# Reading substitutions in a minibinder against RsfS

The target is the ribosomal silencing factor RsfS from Micrococcaceae, and the starting design is a helical minibinder of 87 residues. Every structure and binding outcome here is a computed prediction, not a laboratory measurement.

Target sequence: MAITELVLSELRTAASAAADKLATNIVGLDVGERLGITDAFLVCSAPSERQIGAIVDEVERQLKEQHDSSPLRREGRGSGTWVLLDYGHMVVHVQHEEERAVYGLDRLYADVAKVDLQLPAEQ

Starting design: SDEEELERLIERLAEEIDGLDEEEFAERARELFELLNRIIERALERNGDEETRERLRRLTISFYRAMRRIFAEFRRAQRRRRRRRRR

The two are predicted to dock like this:
Amino acid sequence: MAITELVLSELRTAASAAADKLATNIVGLDVGERLGITDAFLVCSAPSERQIGAIVDEVERQLKEQHDSSPLRREGRGSGTWVLLDYGHMVVHVQHEEERAVYGLDRLYADVAKVDLQLPAEQ
Amino acid sequence: SDEEELERLIERLAEEIDGLDEEEFAERARELFELLNRIIERALERNGDEETRERLRRLTISFYRAMRRIFAEFRRAQRRRRRRRRR
Repeated sequence: MAITELVLSELRTAASAAADKLATNIVGLDVGERLGITDAFLVCSAPSERQIGAIVDEVERQLKEQHDSSPLRREGRGSGTWVLLDYGHMVVHVQHEEERAVYGLDRLYADVAKVDLQLPAEQ
Repeated sequence: SDEEELERLIERLAEEIDGLDEEEFAERARELFELLNRIIERALERNGDEETRERLRRLTISFYRAMRRIFAEFRRAQRRRRRRRRR
């Protein structure tokens, strides 16, 4: 299943917002065929709960400003090493970088297509 | 139901975390994610309308909530074991 232009645009906005707050390992996953209940995941990480919160706030701000999009549900906001924002057509995961391998989403979805997020190259 | 079975298996994992190292825990968690995906796949094969998709999305988010709690408990258990081994 191909991600629609709308989903791609919102995914890229969320990824850019995360990058603005220095998230690491920002990955877009085309999960629609595998999972069936949403079209895409955005997964990214940060080294502290405070920075995770900053990333979440910026993602919500830019999606609201640029797409008039707000999450249907939030989990873990405010205090946690894994915050989840459910936008319906996509889900944004912001995870603590030291815990990300244990959570295992990257490994679980290693075979799905990665989305071209059009982020600047990182060193 | 499949959902009740999934919840029971989640609770069982939570009860067993003290006996698992990190690799074992991650593998057990992966098995639960895969089970969730199979449950979703089967439900959508029976009925793929938007109401069903929304219900399954809520189930998925609830599952992630439970798993986030279990991951936190696992970290707490690991800290206790590391403290004891140093003694």

The binder meets the target with its second and third helices. The second lies along the target's Val102, Leu105 and Leu108 and reaches the loop holding Gly36 and Ile37. The third runs from that loop across strands bearing Arg73, Glu75, Trp82 and Leu84. Each round tests one substitution against the reference, the best design so far.

## Round 1: R68W

The binder's Arg68 packs against the target's Trp82 and hydrogen-bonds to its backbone. The R68W mutant should bind less avidly than the reference. Tryptophan keeps the packing but loses the hydrogen bond, which probably accounts for the drop.

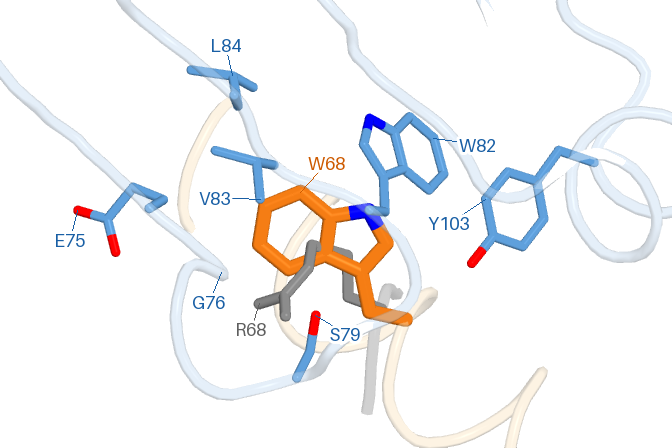
R68W near the target's Trp82, with the old side chain gray, the new one orange and target residues blue. Throughout, dashed lines are the polar contacts of just the one model drawn; the discussion ignores those that don't recur across predictions.

## Round 2: R68P

Proline now replaces the same arginine beside the target's Trp82. The predicted effect on binding is a reduction. Proline still touches Trp82, and new salt bridges appear elsewhere, but it cannot donate a hydrogen bond and may strain the helix.

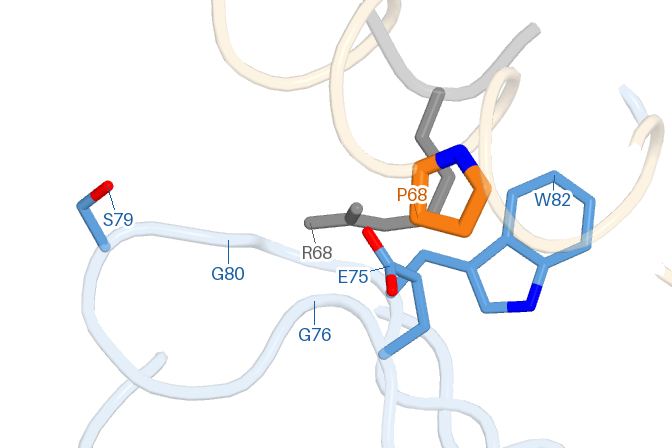
R68P with the target's Gly76, Ser79 and Trp82.

## Round 3: R30Q

The binder's Arg30, in the second helix, only grazes the target's Arg107 and Leu108. What R30Q does in the prediction is boost binding greatly, and this design becomes the reference. Glutamine hydrogen-bonds to Arg107 and packs against Leu108. A neutral polar group likely suits a spot where arginine faced another positive charge.

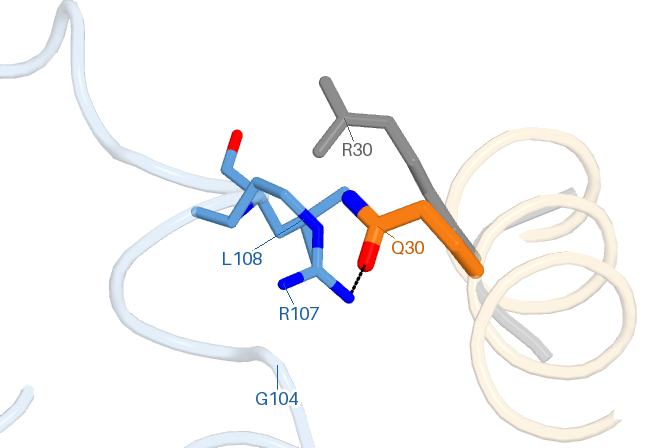
R30Q with the target's Arg107 and Leu108.

## Round 4: N37F

The binder's Asn37 hydrogen-bonds to the target's Tyr109. Should the binder carry N37F, its predicted affinity falls sharply. Phenylalanine rests against the target's Leu35, Leu108 and Tyr109, but this nonpolar contact apparently cannot replace the hydrogen bond.

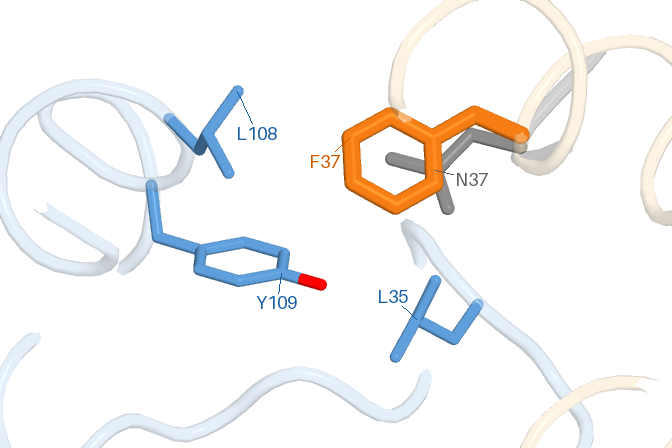
N37F with the target's Leu35, Leu108 and Tyr109.

## Round 5: Q30K

The binder's Gln30 engages the target's Arg107 and Leu108. With Q30K, modelled binding appears greatly diminished. Lysine finds no lasting contact, and the bond from the binder's Asn37 to the target's Tyr109 disappears too. As with arginine, a positive charge near Arg107 is the likely trouble.

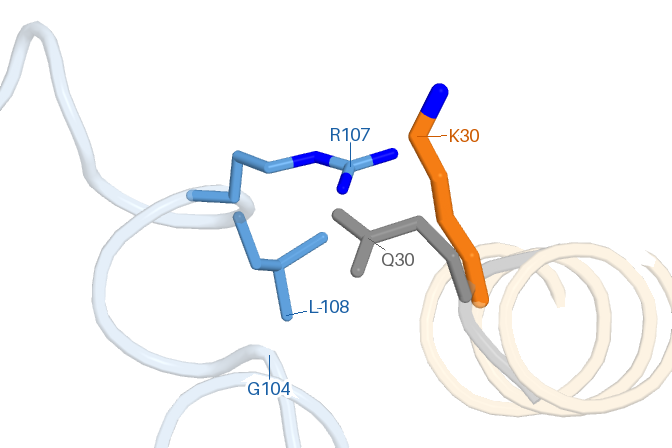
Q30K with the target's Arg107 and Leu108.

## Round 6: R68K

Lysine replaces the binder's Arg68, which bonds to the backbone of the target's Trp82. The R68K mutant should bind far less avidly than the reference. Lysine packs on Trp82 without that bond, and the binder's Gln30 loses its own bond to the target's Arg107. Charge alone seems insufficient here.

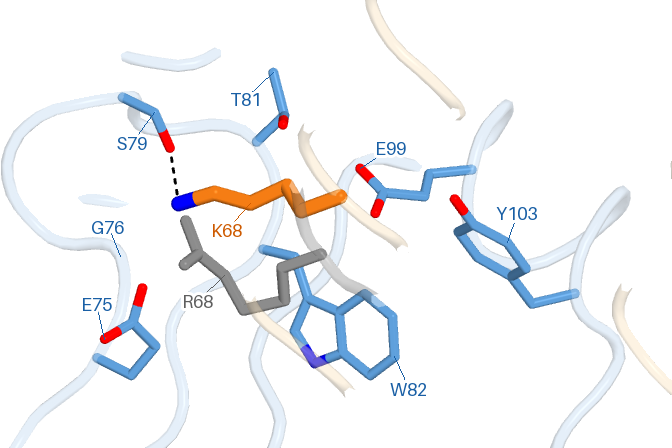
R68K with the target's Glu75, Trp82 and Glu99.

## Round 7: L44M

The binder's Leu44 rests on the target's Gly36. The computed effect of L44M is a reduction in binding. Methionine merely brushes the target's Leu35 and Gly36, suggesting that a flexible, unbranched chain sits less snugly against this loop.

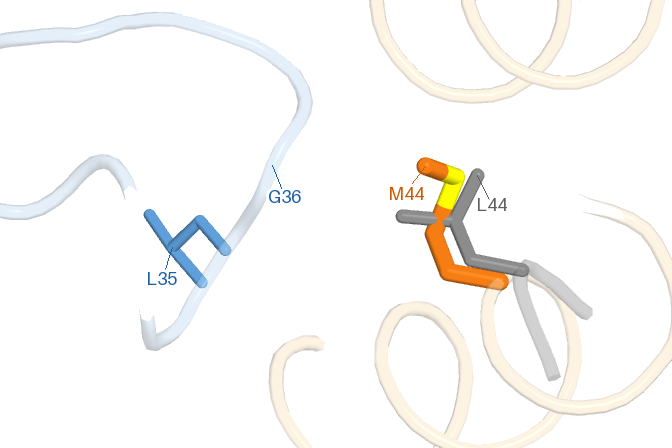
L44M with the target's Leu35 and Gly36.

## Round 8: L56V

The binder's Leu56, in the third helix, packs against the target's Ile37. What L56V does is reduce predicted binding greatly. The mutant cannot be placed on the target reliably, so any explanation is tentative: valine may be too short to reach Ile37, and it favors helices less than leucine.

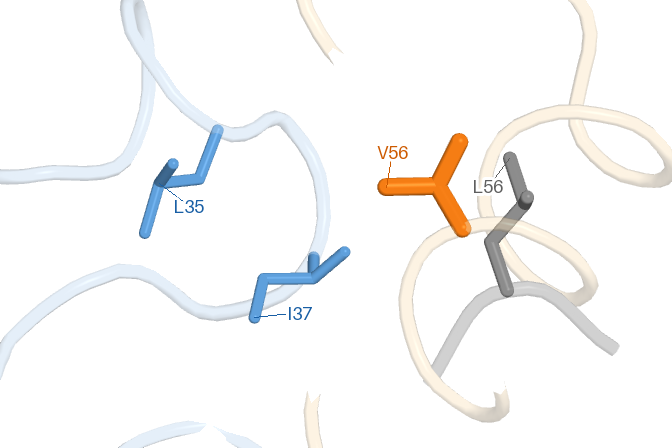
L56V with the target's Leu35 and Ile37.

## Round 9: T60M

The binder's Thr60 also touches the target's Ile37. Should the binder carry T60M, its affinity is expected to rise, and the mutant becomes the reference, with Gln30 retained. Methionine keeps Ile37 and reaches the target's Phe41, plausibly filling a hydrophobic space that threonine left open. The binder's Leu44 now meets Ile37 as well.

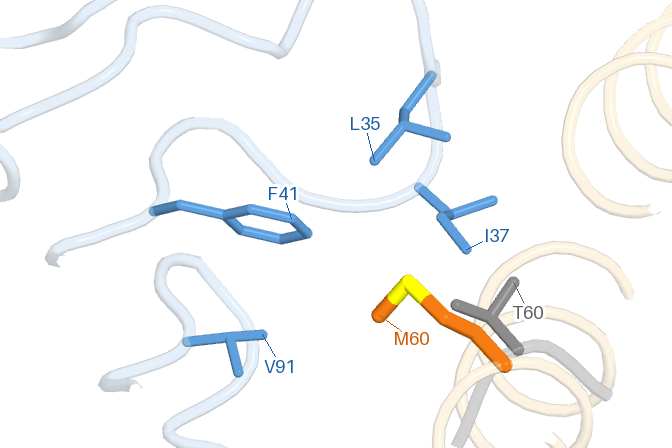
T60M with the target's Ile37 and Phe41.

## Round 10: Y64M

The binder's Tyr64 lies against the target's Phe41, Leu84 and His93. In the presence of Y64M, predicted binding appears much diminished. Methionine keeps Leu84 and His93 but trades Phe41 for the target's Trp82. A broad, rigid ring probably covers this surface better.

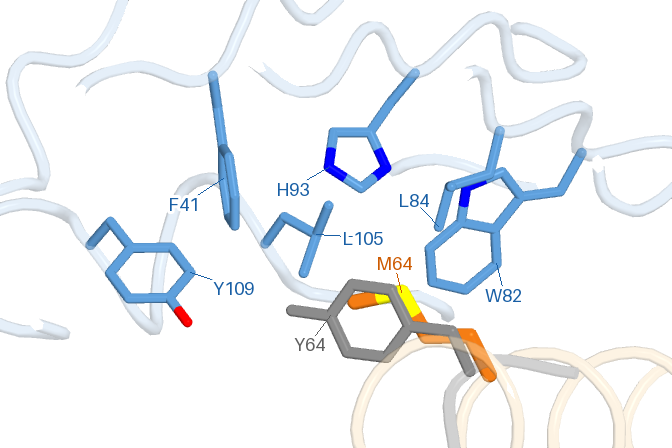
Y64M with the target's Phe41, Trp82, Leu84 and His93.

## Round 11: M67L

The binder's Met67 has no persistent contact with the target. The M67L mutant should bind less avidly than the reference. Leucine skims the target's Trp82, which does not explain the result. The effect may be indirect, since contacts shift elsewhere and the binder's Gln30, Asn37 and Leu44 all lose some packing.

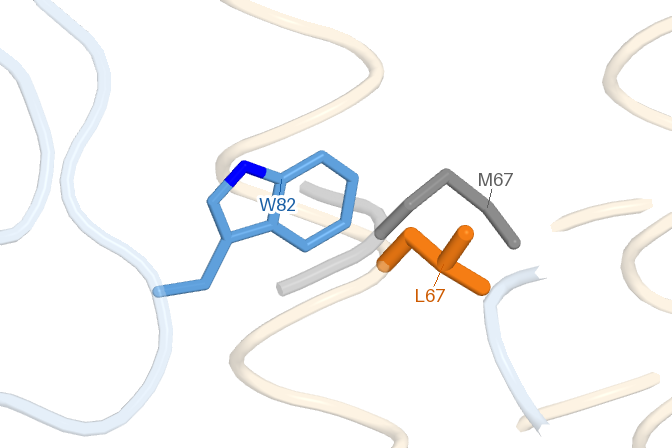
M67L with the target's Trp82.

## Round 12: I61K

The binder's Ile61 sits among the target's Arg73, Glu75, Leu84 and Asp86. The predicted effect of I61K is weaker binding. Lysine touches only Arg73, a like charge, and the salt bridge from the binder's Glu54 to that arginine is lost. Despite the nearby acids, this site seems to prefer a nonpolar side chain.

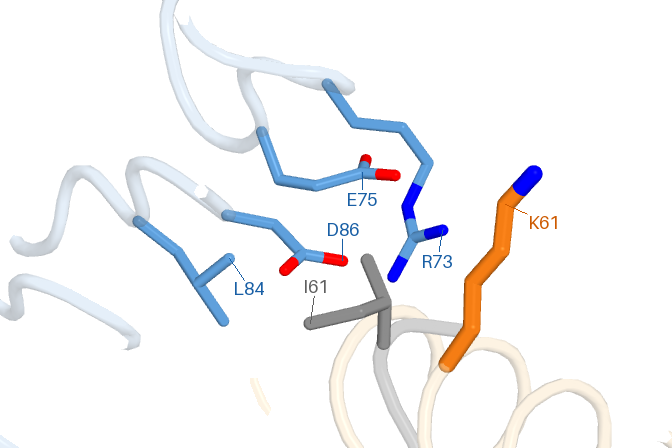
I61K with the target's Arg73, Glu75, Leu84 and Asp86.

## Round 13: N37V

In the current reference, the binder's Asn37 packs on the target's Leu35 and bonds to Tyr109. What N37V does is cut predicted binding sharply. Valine hardly reaches the target's Arg34 and Leu35. A large and a small hydrophobic residue have now both fared badly, which points to the hydrogen bond that neither can make.

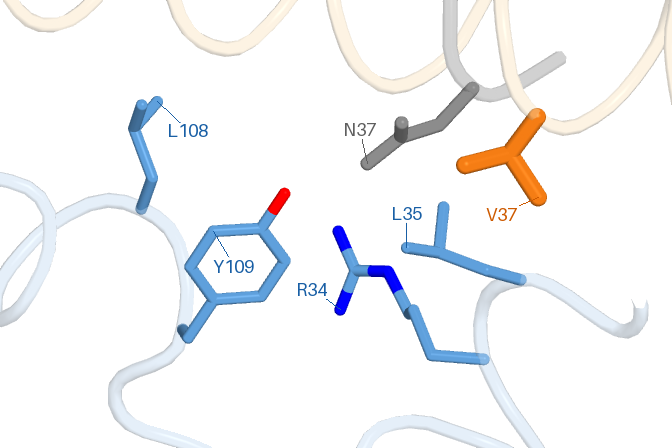
N37V with the target's Arg34, Leu35 and Tyr109.

## Round 14: A72E

The binder's Ala72 stays clear of the target. Should the binder carry A72E, its predicted affinity holds roughly steady, and the reference stands. Glutamate just brushes the target's Ser79, so the new charge presumably points mostly into solvent.

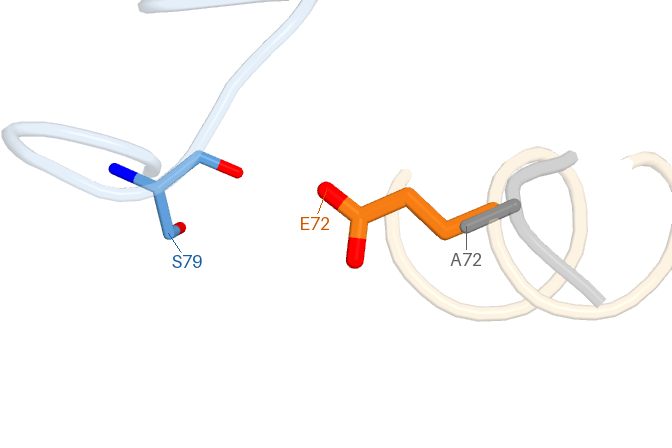
A72E with the target's Ser79.

## Round 15: I61V

Valine replaces the binder's Ile61, which spans the target's Arg73, Glu75, Leu84 and Asp86. With I61V, modelled binding appears essentially unaffected, and isoleucine stays. Valine keeps all but Leu84, while the binder's Met60 slips off the target's Phe41. A smaller nonpolar residue seems adequate where lysine was not.

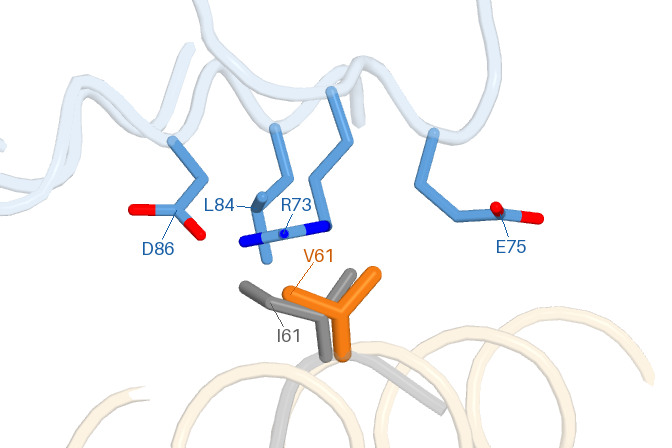
I61V with the target's Arg73, Glu75, Leu84 and Asp86.

## Round 16: F33L

The binder's Phe33 packs against the target's Trp82 and Leu108. The F33L mutant should bind much less avidly than the reference. Leucine retains only Leu108, and the binder's Phe25 comes away from the target's Val102. The ring's reach is probably needed to span this patch.

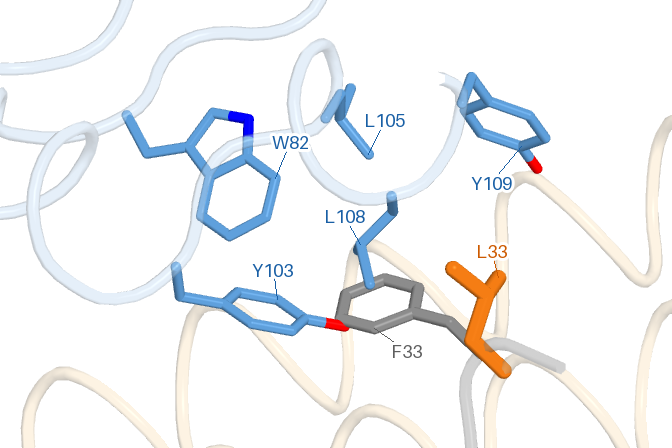
F33L with the target's Trp82 and Leu108.

## Round 17: R57F

The binder's Arg57 bonds to the backbone of the target's Ile37, forms a salt bridge with Asp86 and packs on Gly88, close to the positive Arg73. The computed effect of R57F is a large reduction in binding. Phenylalanine packs widely, on the target's Ile37, Arg73, Leu84, Asp86 and Val91, but the lost polar interactions likely matter more.

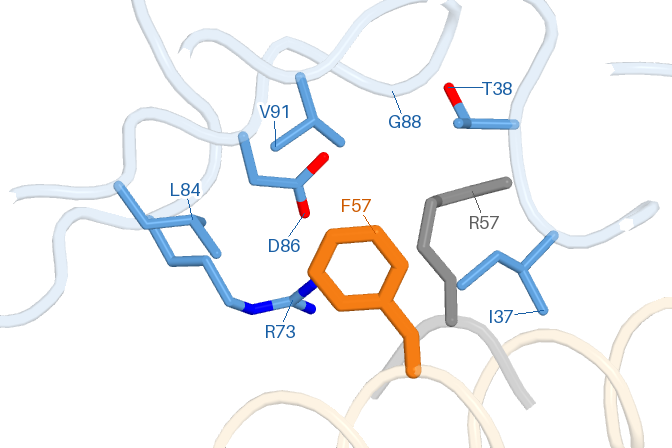
R57F with the target's Ile37, Arg73, Asp86 and Val91.

## Round 18: L44I

The binder's Leu44 now touches the target's Gly36 and Ile37. What L44I does is leave predicted binding about as it was, so leucine stays. Isoleucine loses Ile37 but, unlike methionine, remains seated on Gly36, which may be the more important contact.

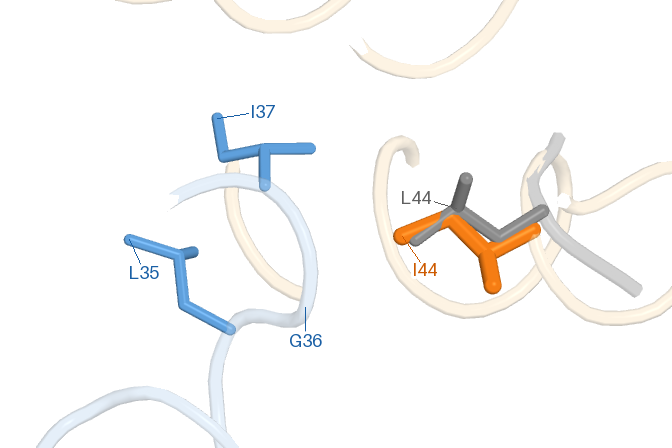
L44I with the target's Gly36 and Ile37.

## Round 19: E34I

The binder's Glu34 makes only glancing contact with the target's Leu108. Should the binder carry E34I, its affinity is expected to change little, and the substitution is not kept. Isoleucine comes no closer to Leu108, so this position probably lies too far out to matter much.

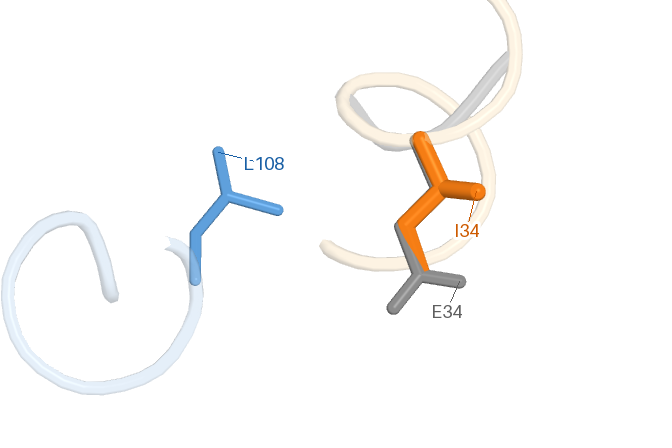
E34I with the target's Leu108.

## The final design

The best design carries R30Q and T60M. It is predicted to bind far better than the starting design, and its interface is modelled with confidence.

Final sequence: SDEEELERLIERLAEEIDGLDEEEFAERAQELFELLNRIIERALERNGDEETRERLRRLMISFYRAMRRIFAEFRRAQRRRRRRRRR

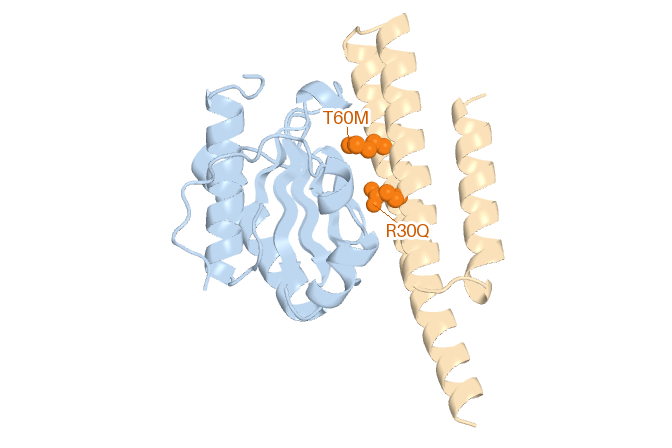
The final complex, with the target pale blue, the binder pale orange and the side chains changed by R30Q and T60M as orange spheres.

## What RsfS wants from a binder

The predictions favor a hydrophobic center held in place by specific polar contacts. Around the target's Ile37 and Phe41, they favor leucine at binder position 56 and the long methionine at 60. Aromatic rings suit binder position 33, against the target's Trp82 and Leu108, and 64, against Phe41, Leu84 and His93. Branched nonpolar residues serve at binder positions 44 and 61, with some latitude in shape.

The polar positions look exacting. The binder does best with neutral Gln30 facing the target's Arg107, Asn37 bonding to Tyr109, Arg57 engaging Asp86 and the Ile37 backbone, and Arg68 reaching the Trp82 backbone.

The predictions argue against putting positive charge at binder positions 30 or 61, exchanging hydrogen bonds for hydrophobic bulk, and shrinking the side chains at 33, 56 or 64. They also favor keeping the binder's Met67, though it lacks a lasting target contact, while the changes tried at the peripheral positions 34 and 72 make little difference.